Target, L antigen family member 3 from Pleuronectoidei (possibly a single domain): MAASGAESRPVRGKTNPETGKLEFFLDVPFPTPQEAEVALRSLSPDREPRKGGISKQLTMSGSTLSVRWIADEARILRVSVNSFLDHLSLVVETMETFGPPVPQ

Starting antibody Fv: VH: EVQLVQSGAEVKKPGSSVKVSCKASGGTFSSLGISWVRQAPGQGLEWMGVIWPLIDLINYAQKFQGRVTITADESTSTAYMELSSLRSEDTAVYYCARKDSENSFLWTVGYWGQGTLVTVSS VL: NFMLTQPHSVSESPGKTVTISCTRSSGSIRDFLAQWYQQRPGSAPTTVIYDNSNRPSGVPDRFSGSIDSSSNSASLTISGLKTEDEADYYCQSGDFSTKSAVFGGGTKLTVL

The two are predicted to dock like this:
Amino acid sequence: MAASGAESRPVRGKTNPETGKLEFFLDVPFPTPQEAEVALRSLSPDREPRKGGISKQLTMSGSTLSVRWIADEARILRVSVNSFLDHLSLVVETMETFGPPVPQ
Amino acid sequence: EVQLVQSGAEVKKPGSSVKVSCKASGGTFSSLGISWVRQAPGQGLEWMGVIWPLIDLINYAQKFQGRVTITADESTSTAYMELSSLRSEDTAVYYCARKDSENSFLWTVGYWGQGTLVTVSS
Amino acid sequence: NFMLTQPHSVSESPGKTVTISCTRSSGSIRDFLAQWYQQRPGSAPTTVIYDNSNRPSGVPDRFSGSIDSSSNSASLTISGLKTEDEADYYCQSGDFSTKSAVFGGGTKLTVL
Repeated sequence: MAASGAESRPVRGKTNPETGKLEFFLDVPFPTPQEAEVALRSLSPDREPRKGGISKQLTMSGSTLSVRWIADEARILRVSVNSFLDHLSLVVETMETFGPPVPQ
Repeated sequence: EVQLVQSGAEVKKPGSSVKVSCKASGGTFSSLGISWVRQAPGQGLEWMGVIWPLIDLINYAQKFQGRVTITADESTSTAYMELSSLRSEDTAVYYCARKDSENSFLWTVGYWGQGTLVTVSS
Repeated sequence: NFMLTQPHSVSESPGKTVTISCTRSSGSIRDFLAQWYQQRPGSAPTTVIYDNSNRPSGVPDRFSGSIDSSSNSASLTISGLKTEDEADYYCQSGDFSTKSAVFGGGTKLTVL
């Protein structure tokens, strides 16, 4: 049953016909679910993002971190995607150097 | 069916510029990443850059930074790659390639154009 | 920047299995995803593996991809080799910080 994603397969970077807003999707596979979870926690905002008509939703499925942006304007979406990639790079480098964060 | 159709072959003199077009059909243009890749005769593939037209996200390979300009025109579903200050070593087949519509990473390439030969000679 | 290193050539007999390696020089291969492209002479490349191990629609399941963190490499494995598999094969990966991609040097597969 590998076809379950077909009915919900989003077209990357499109206008959502139901809301009229832009959507953008990015999937980031990790080697393990534990690493994906660390990335999820590290990349999630501590508070609801609520400026400039943009939101970013992070979820995970198995070892894959999925990111969905919803935005009013393409310019704001582009800035957010670039910022996410910069932060993702730092999180990945940190995990490679020091291992995933652990509670004290 | 999704297709990428590129402009025809060109012969250019050193020091000039070339602008190769890539027209997408059979799919959503603005939501897809369009990459440019070249291949010199007898050589391997070389990534040049990518554009996501919807969000105007553009990234270039460091080697080409300052000489390459990648643009898109959503009204004609066409991407362009312009390479300036041409030299003989820029002689290559230039491919456009479209990001797959499946959930995949930013630089992944799924469908390829037929290629455009650019010859730079005196 | 990083480099992807592939063997220059590999060969194997019809019906057998071949594995083509792709070693990443810096940054972990497990974090940056690998793609594989097939190019027959005179043709544009086609994608055979993306995101380490996924096959595009229409690619036979005898093509498979994997990664190995200990050697920092990706591998393309082709089982049940057929003469039409004779082609050049390129791996490709990227880097989040530069937001760019790199191809390996390519491997010529000969099916003897």

The site spans target strands carrying Arg12, Phe24 and Leu26 and a helical surface including Leu77, Leu85, Leu88 and Val92, with acidic Glu35 and Glu96 near the light chain. Binder residues are marked heavy or light and numbered sequentially along each chain. All structures and binding effects here come from computation, not experiment. Each variant is made from and compared with the reference, the best design so far.

## Variant 1

What is the expected binding outcome of heavy L32R?

Result: Probably greatly diminished binding. Heavy Leu32, in CDR-H1, only grazes target Arg12, and the variant cannot be placed reliably on the target. Repulsion between the two arginines is a plausible cause.

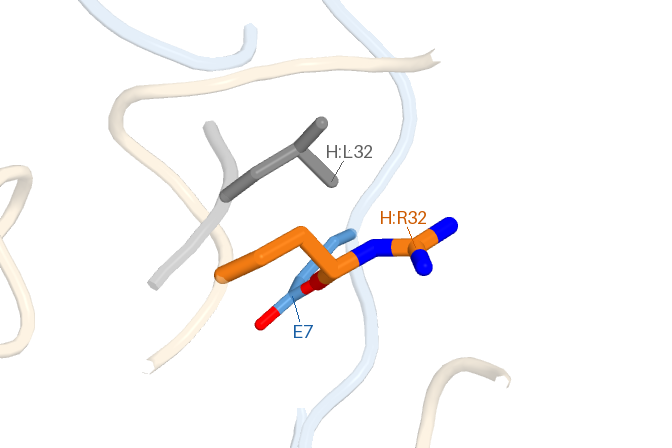
Heavy L32R is shown with target Glu7, with the old side chain gray, the new one orange and the target residue blue. Dashes in these pictures mark polar contacts in a single prediction; the text counts only contacts that most of the models share.

## Variant 2

If we introduce heavy I55V, should we expect the binder to improve?

Result: No, expect a steep decline. Heavy Ile55, in CDR-H2, rests against target Phe24, Leu77 and Arg78, while valine yields no dependable binding arrangement. Valine is just one carbon smaller, which suggests that this spot needs filling closely.

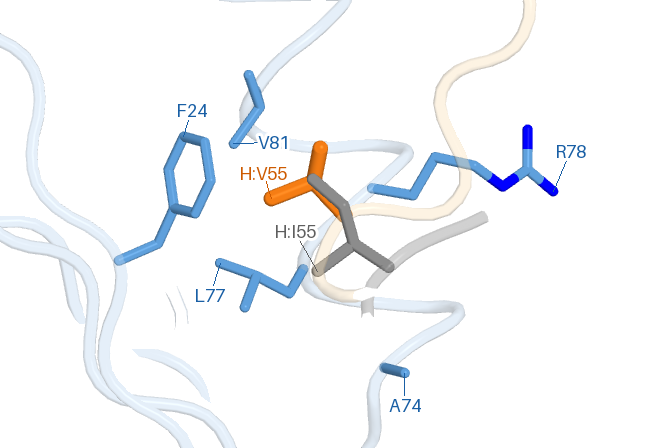
Heavy I55V is shown with target Phe24, Leu77 and Arg78.

## Variant 3

Is heavy L54D together with heavy I55Y likely to strengthen binding?

Result: No, it probably weakens it severely. Heavy Leu54 lies against target Gly13, Lys14 and Leu22, next to the heavy Ile55 patch. The modelled complex becomes uncertain. Burying a charge or crowding in a ring could be responsible, but the pair does not separate these effects.

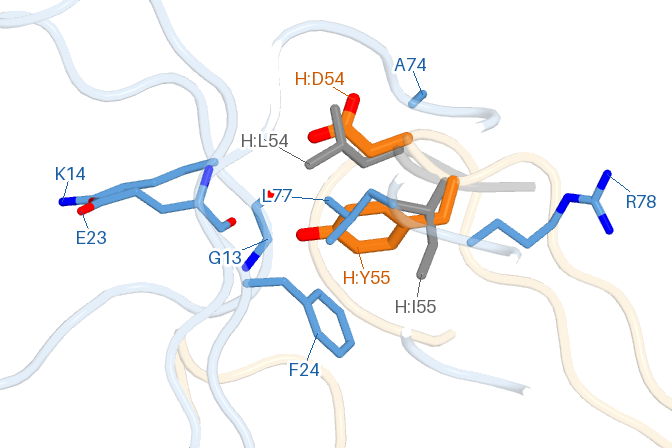
Heavy L54D and I55Y are shown with target Gly13, Lys14, Phe24 and Leu77.

## Variant 4

If heavy I55F is made, does binding to the target suffer?

Result: Yes, predicted binding suffers badly. Phenylalanine keeps a hydrophobic group at the position facing target Phe24 and Leu77, yet no trustworthy complex emerges. Since smaller valine also fares poorly, the branched shape of isoleucine seems to matter.

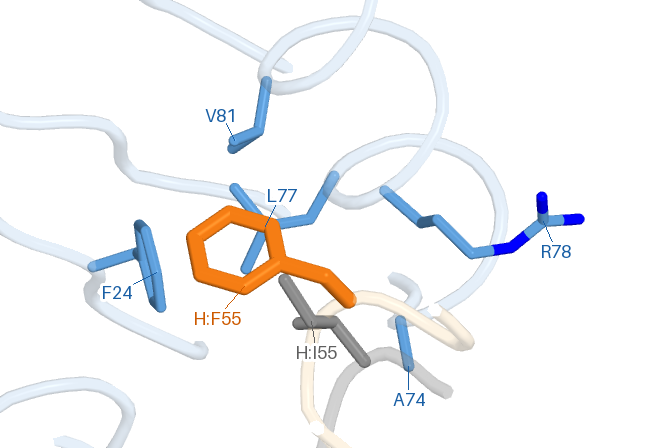
Heavy I55F is shown with target Phe24, Leu77 and Val81.

## Variant 5

Does the binder bind better or worse after heavy W52N?

Result: Far worse, by prediction. Heavy Trp52, in CDR-H2, presses against target Arg12 and Phe24. Asparagine leaves the binder's placement in doubt, presumably because a small amide cannot replace that broad aromatic surface.

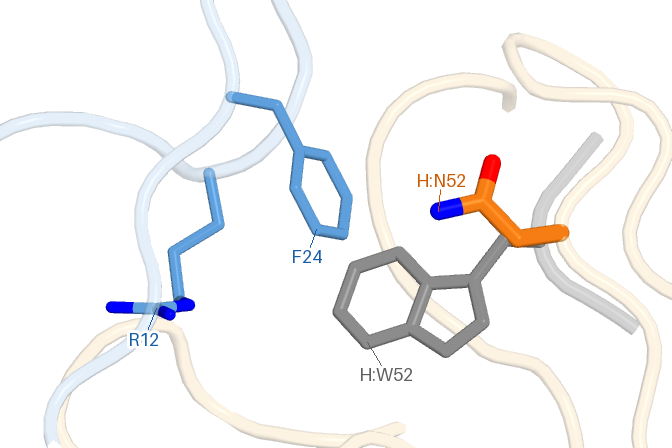
Heavy W52N is shown with target Arg12 and Phe24.

## Variant 6

Is light F32Y tolerated without loss of affinity?

Result: Yes, and predicted affinity even improves. Light Phe32, in CDR-L1, only brushes target Val92 and Glu96. Tyrosine settles against Val92 and hydrogen-bonds to target Ser89, so its hydroxyl appears to suit the polar edge of this patch. This variant becomes the reference.

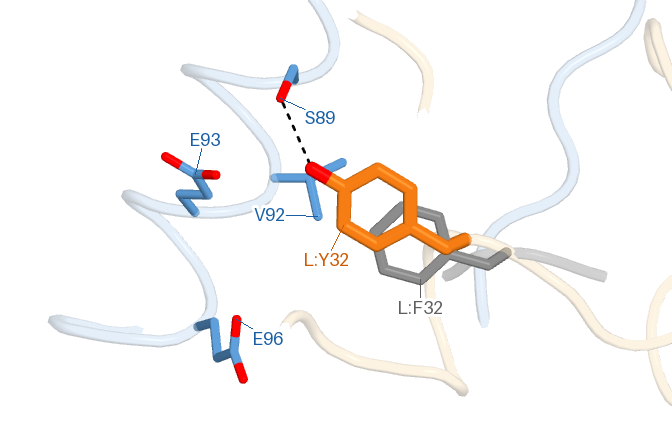
Light F32Y is shown with target Ser89, Val92 and Glu96.

## Variant 7

What should heavy S104P do to binding?

Result: Probably diminish it. Heavy Ser104, in CDR-H3, scarcely reaches target Leu26, whereas proline meets Leu26, Asp27 and Val28. Heavy Trp52 also gains target Leu26, but heavy Leu106 loses target Leu85. That loss, or proline's constraint on the loop, may outweigh the added packing.

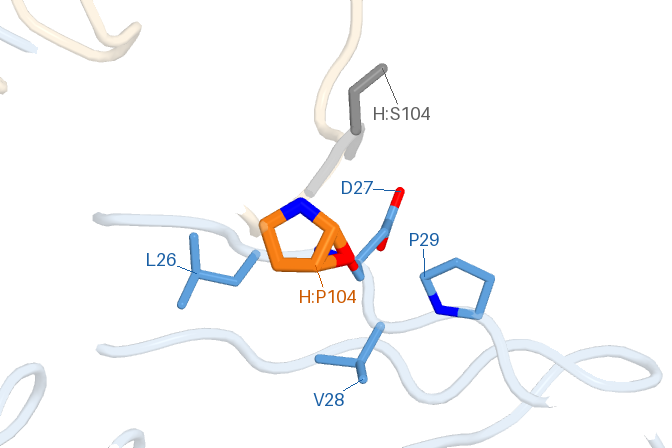
Heavy S104P is shown with target Leu26, Asp27 and Val28.

## Variant 8

Should we expect light F96R to improve the binder?

Result: No, expect a large decline. Light Phe96, in CDR-L3, covers target Leu88, Ser89 and Val92, and arginine gives no convincing docked structure. A flexible, charged side chain is probably a poor match for this largely nonpolar helix face.

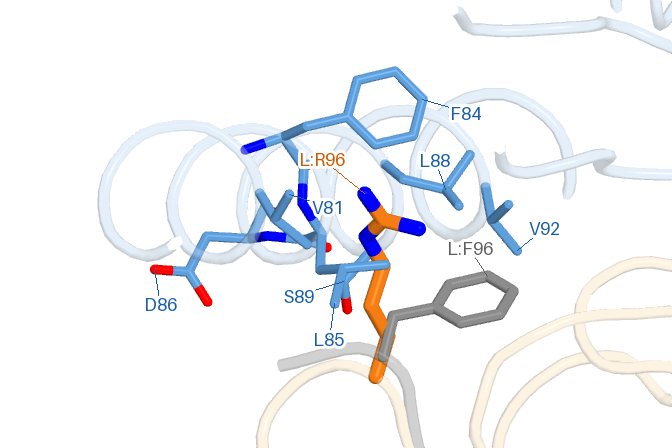
Light F96R is shown with target Leu88, Ser89 and Val92.

## Variant 9

Is heavy F105K likely to strengthen binding?

Result: No, it probably weakens it sharply. Heavy Phe105, in CDR-H3, contacts target Leu26, Val28 and Leu88, bridging strand and helix. With lysine the complex is poorly defined, plausibly because these hydrophobic partners offer nothing to offset a buried charge.

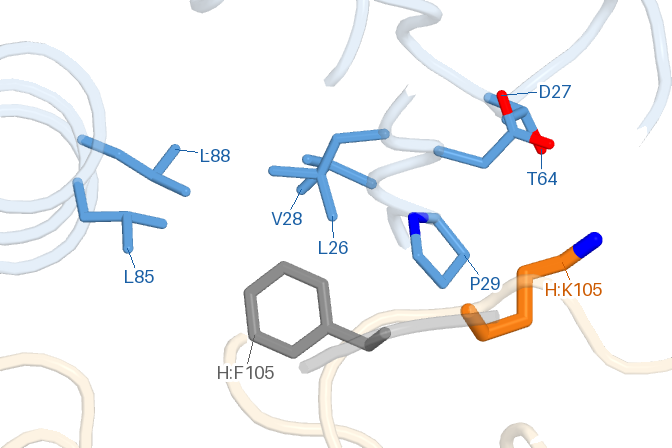
Heavy F105K is shown with target Leu26, Val28 and Leu88.

## Variant 10

If heavy D56E and light L33H are made, does binding suffer?

Result: No, it is predicted to hold about steady. Heavy Asp56 has only marginal contact with target Arg78, while the longer glutamate forms a salt bridge to it. Light His33 keeps leucine's packing against target Pro29 and adds a hydrogen bond to its backbone. The new polar bonds may merely repay the cost of displacing water. Neither replacement is kept.

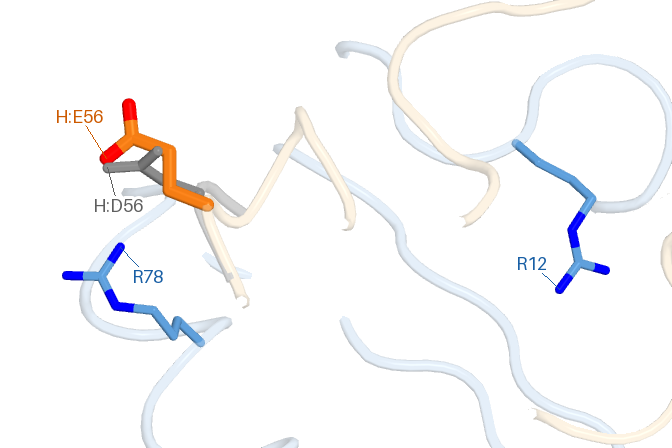
Heavy D56E is shown with target Arg12 and Arg78.

## Variant 11

Is binding better or worse after heavy N103S?

Result: Better, as modelled. Neither residue at this CDR-H3 position makes lasting contact with the target, but the binder shifts. Heavy Ser31 gains a backbone-to-backbone hydrogen bond with target Gly13, and light Asp31 gains packing against target Glu96. Heavy Ile55 loses packing with target Arg78 and Val81, as does heavy Phe105 with target Val28. These mixed changes do not clearly explain the gain. The variant becomes the reference.

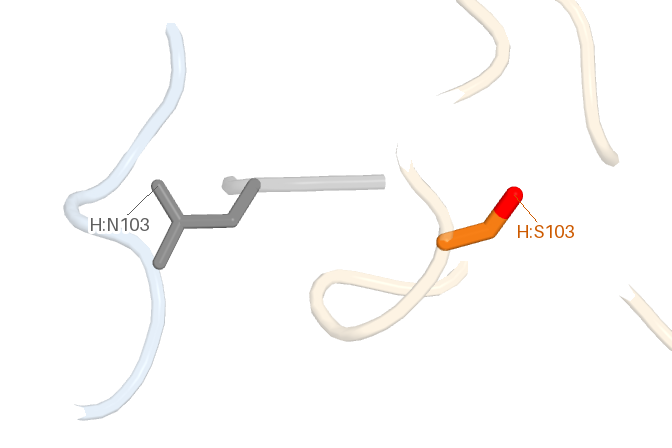
Heavy N103S is shown with no target residue near enough to draw.

## Variant 12

Is heavy W52E tolerated without loss of affinity?

Result: No, much of the predicted affinity is lost. Heavy Trp52 leans on target Phe24 in the reference, and glutamate leaves no credible bound arrangement. As with asparagine, the likely problem is losing a large ring beside a hydrophobic partner.

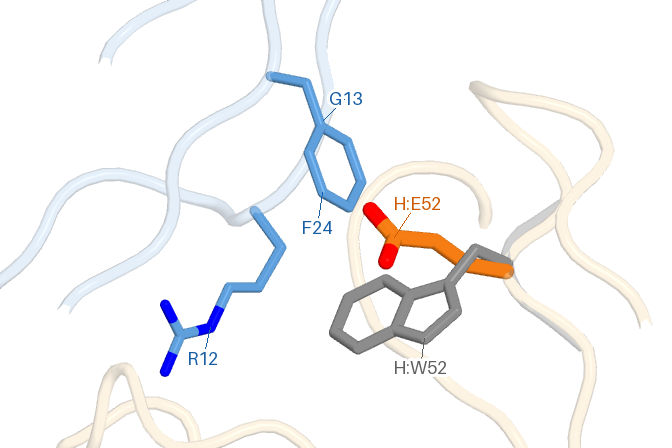
Heavy W52E is shown with target Arg12, Gly13 and Phe24.

## Variant 13

What outcome is expected from light G27A with light D31I?

Result: Probably improved binding. Light Asp31, in CDR-L1, touches target Val92 and Glu96, with its negative charge close to both Glu35 and Glu96. Isoleucine removes that charge and fits against target Pro31 and Val92. Light position 27 only skims Glu96 before and after. Relief of repulsion is a reasonable explanation, although neither replacement is tested alone. Both enter the reference.

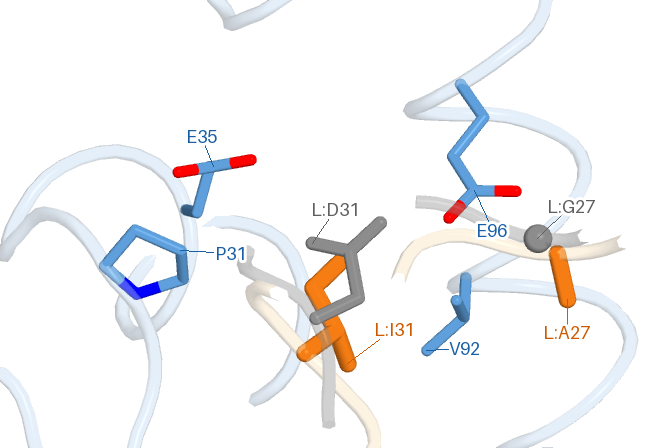
Light G27A and D31I are shown with target Pro31, Glu35, Val92 and Glu96.

## Variant 14

If we introduce heavy S30T and light F96H, should the binder improve?

Result: No, expect a decline. Light His96 retains target Leu88 but trades Ser89 and Val92 for Leu85. Heavy Thr30 just reaches target Gly13, where serine has no stable contact. Elsewhere, heavy Lys99 gains target Val11 and heavy Trp107 gains target Leu85. Losing the nonpolar phenyl ring may be the cost, as with light F96R, but heavy S30T could contribute.

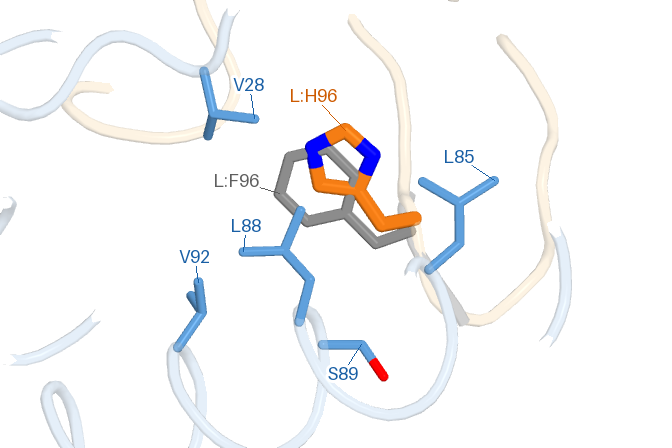
Light F96H is shown with target Leu85, Leu88, Ser89 and Val92.

## Variant 15

Is heavy L32Y likely to strengthen binding?

Result: Yes, a gain is predicted. Heavy Leu32 now sits against target Arg12. Tyrosine preserves this contact, and neighboring heavy Ser31 adds a hydrogen bond to the target Gly13 backbone. An aromatic ring can pair favorably with arginine, which may explain why it suits a position where another positive charge does not. The replacement joins the reference.

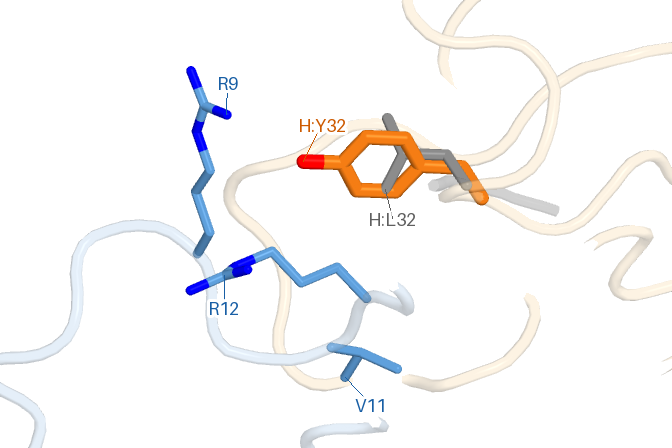
Heavy L32Y is shown with target Arg9, Val11 and Arg12.

## Variant 16

If heavy S103N and heavy S104R are made, does binding suffer?

Result: Yes, it is expected to suffer. Heavy position 103 exchanges faint contact with target Pro10 and Val11 for faint contact with Arg12. Heavy Arg104 gives up serine's packing against target Pro29, meets Asp27 and hydrogen-bonds through its backbone to Arg12. Undoing the favorable heavy N103S may contribute, but the effects are not separated here.

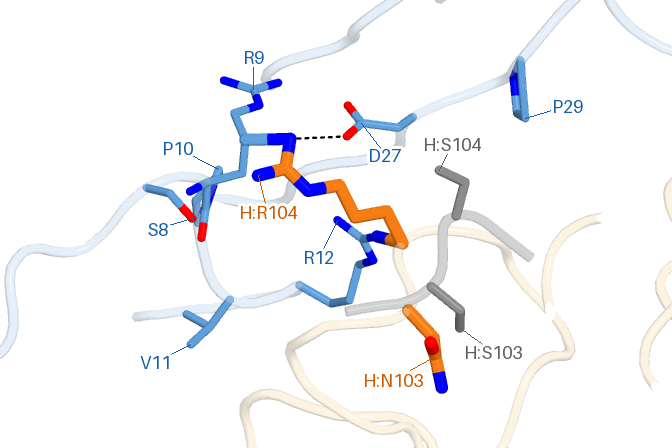
Heavy S103N and S104R are shown with target Arg12, Asp27 and Pro29.

## What the predictions favor

The best design, predicted to bind far better than the start, carries heavy L32Y and N103S with light G27A, D31I and F32Y: VH: EVQLVQSGAEVKKPGSSVKVSCKASGGTFSSYGISWVRQAPGQGLEWMGVIWPLIDLINYAQKFQGRVTITADESTSTAYMELSSLRSEDTAVYYCARKDSESSFLWTVGYWGQGTLVTVSS VL: NFMLTQPHSVSESPGKTVTISCTRSSASIRIYLAQWYQQRPGSAPTTVIYDNSNRPSGVPDRFSGSIDSSSNSASLTISGLKTEDEADYYCQSGDFSTKSAVFGGGTKLTVL

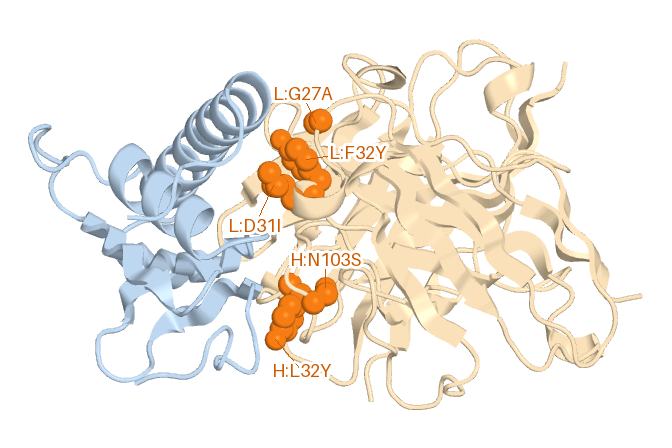
The final complex shows the target in pale blue, the binder in pale orange and side chains differing from the start as orange spheres.

Around target Leu22, Phe24 and Leu77, the predictions favor a hydrophobic CDR-H2: a large ring at heavy 52, isoleucine at heavy 55 and, less certainly, leucine at heavy 54. Phenylalanine is preferred at light 96, against target Leu88, and over lysine at heavy 105, although its packing there is not evident in the final complex.

Toward the edges, they favor tyrosine at heavy 32 beside target Arg12 and at light 32 beside target Val92, serine at heavy 103 and 104, and probably an uncharged, nonpolar residue at light 31. Salt bridges from light Arg30 to target Glu35 and from light Lys99 to target Asp86 are present at both start and finish, but are untested.

The predictions argue against charges on the hydrophobic patches, like charges facing each other, resizing heavy Ile55 and proline at heavy 104. Extra contacts alone do not ensure better predicted binding.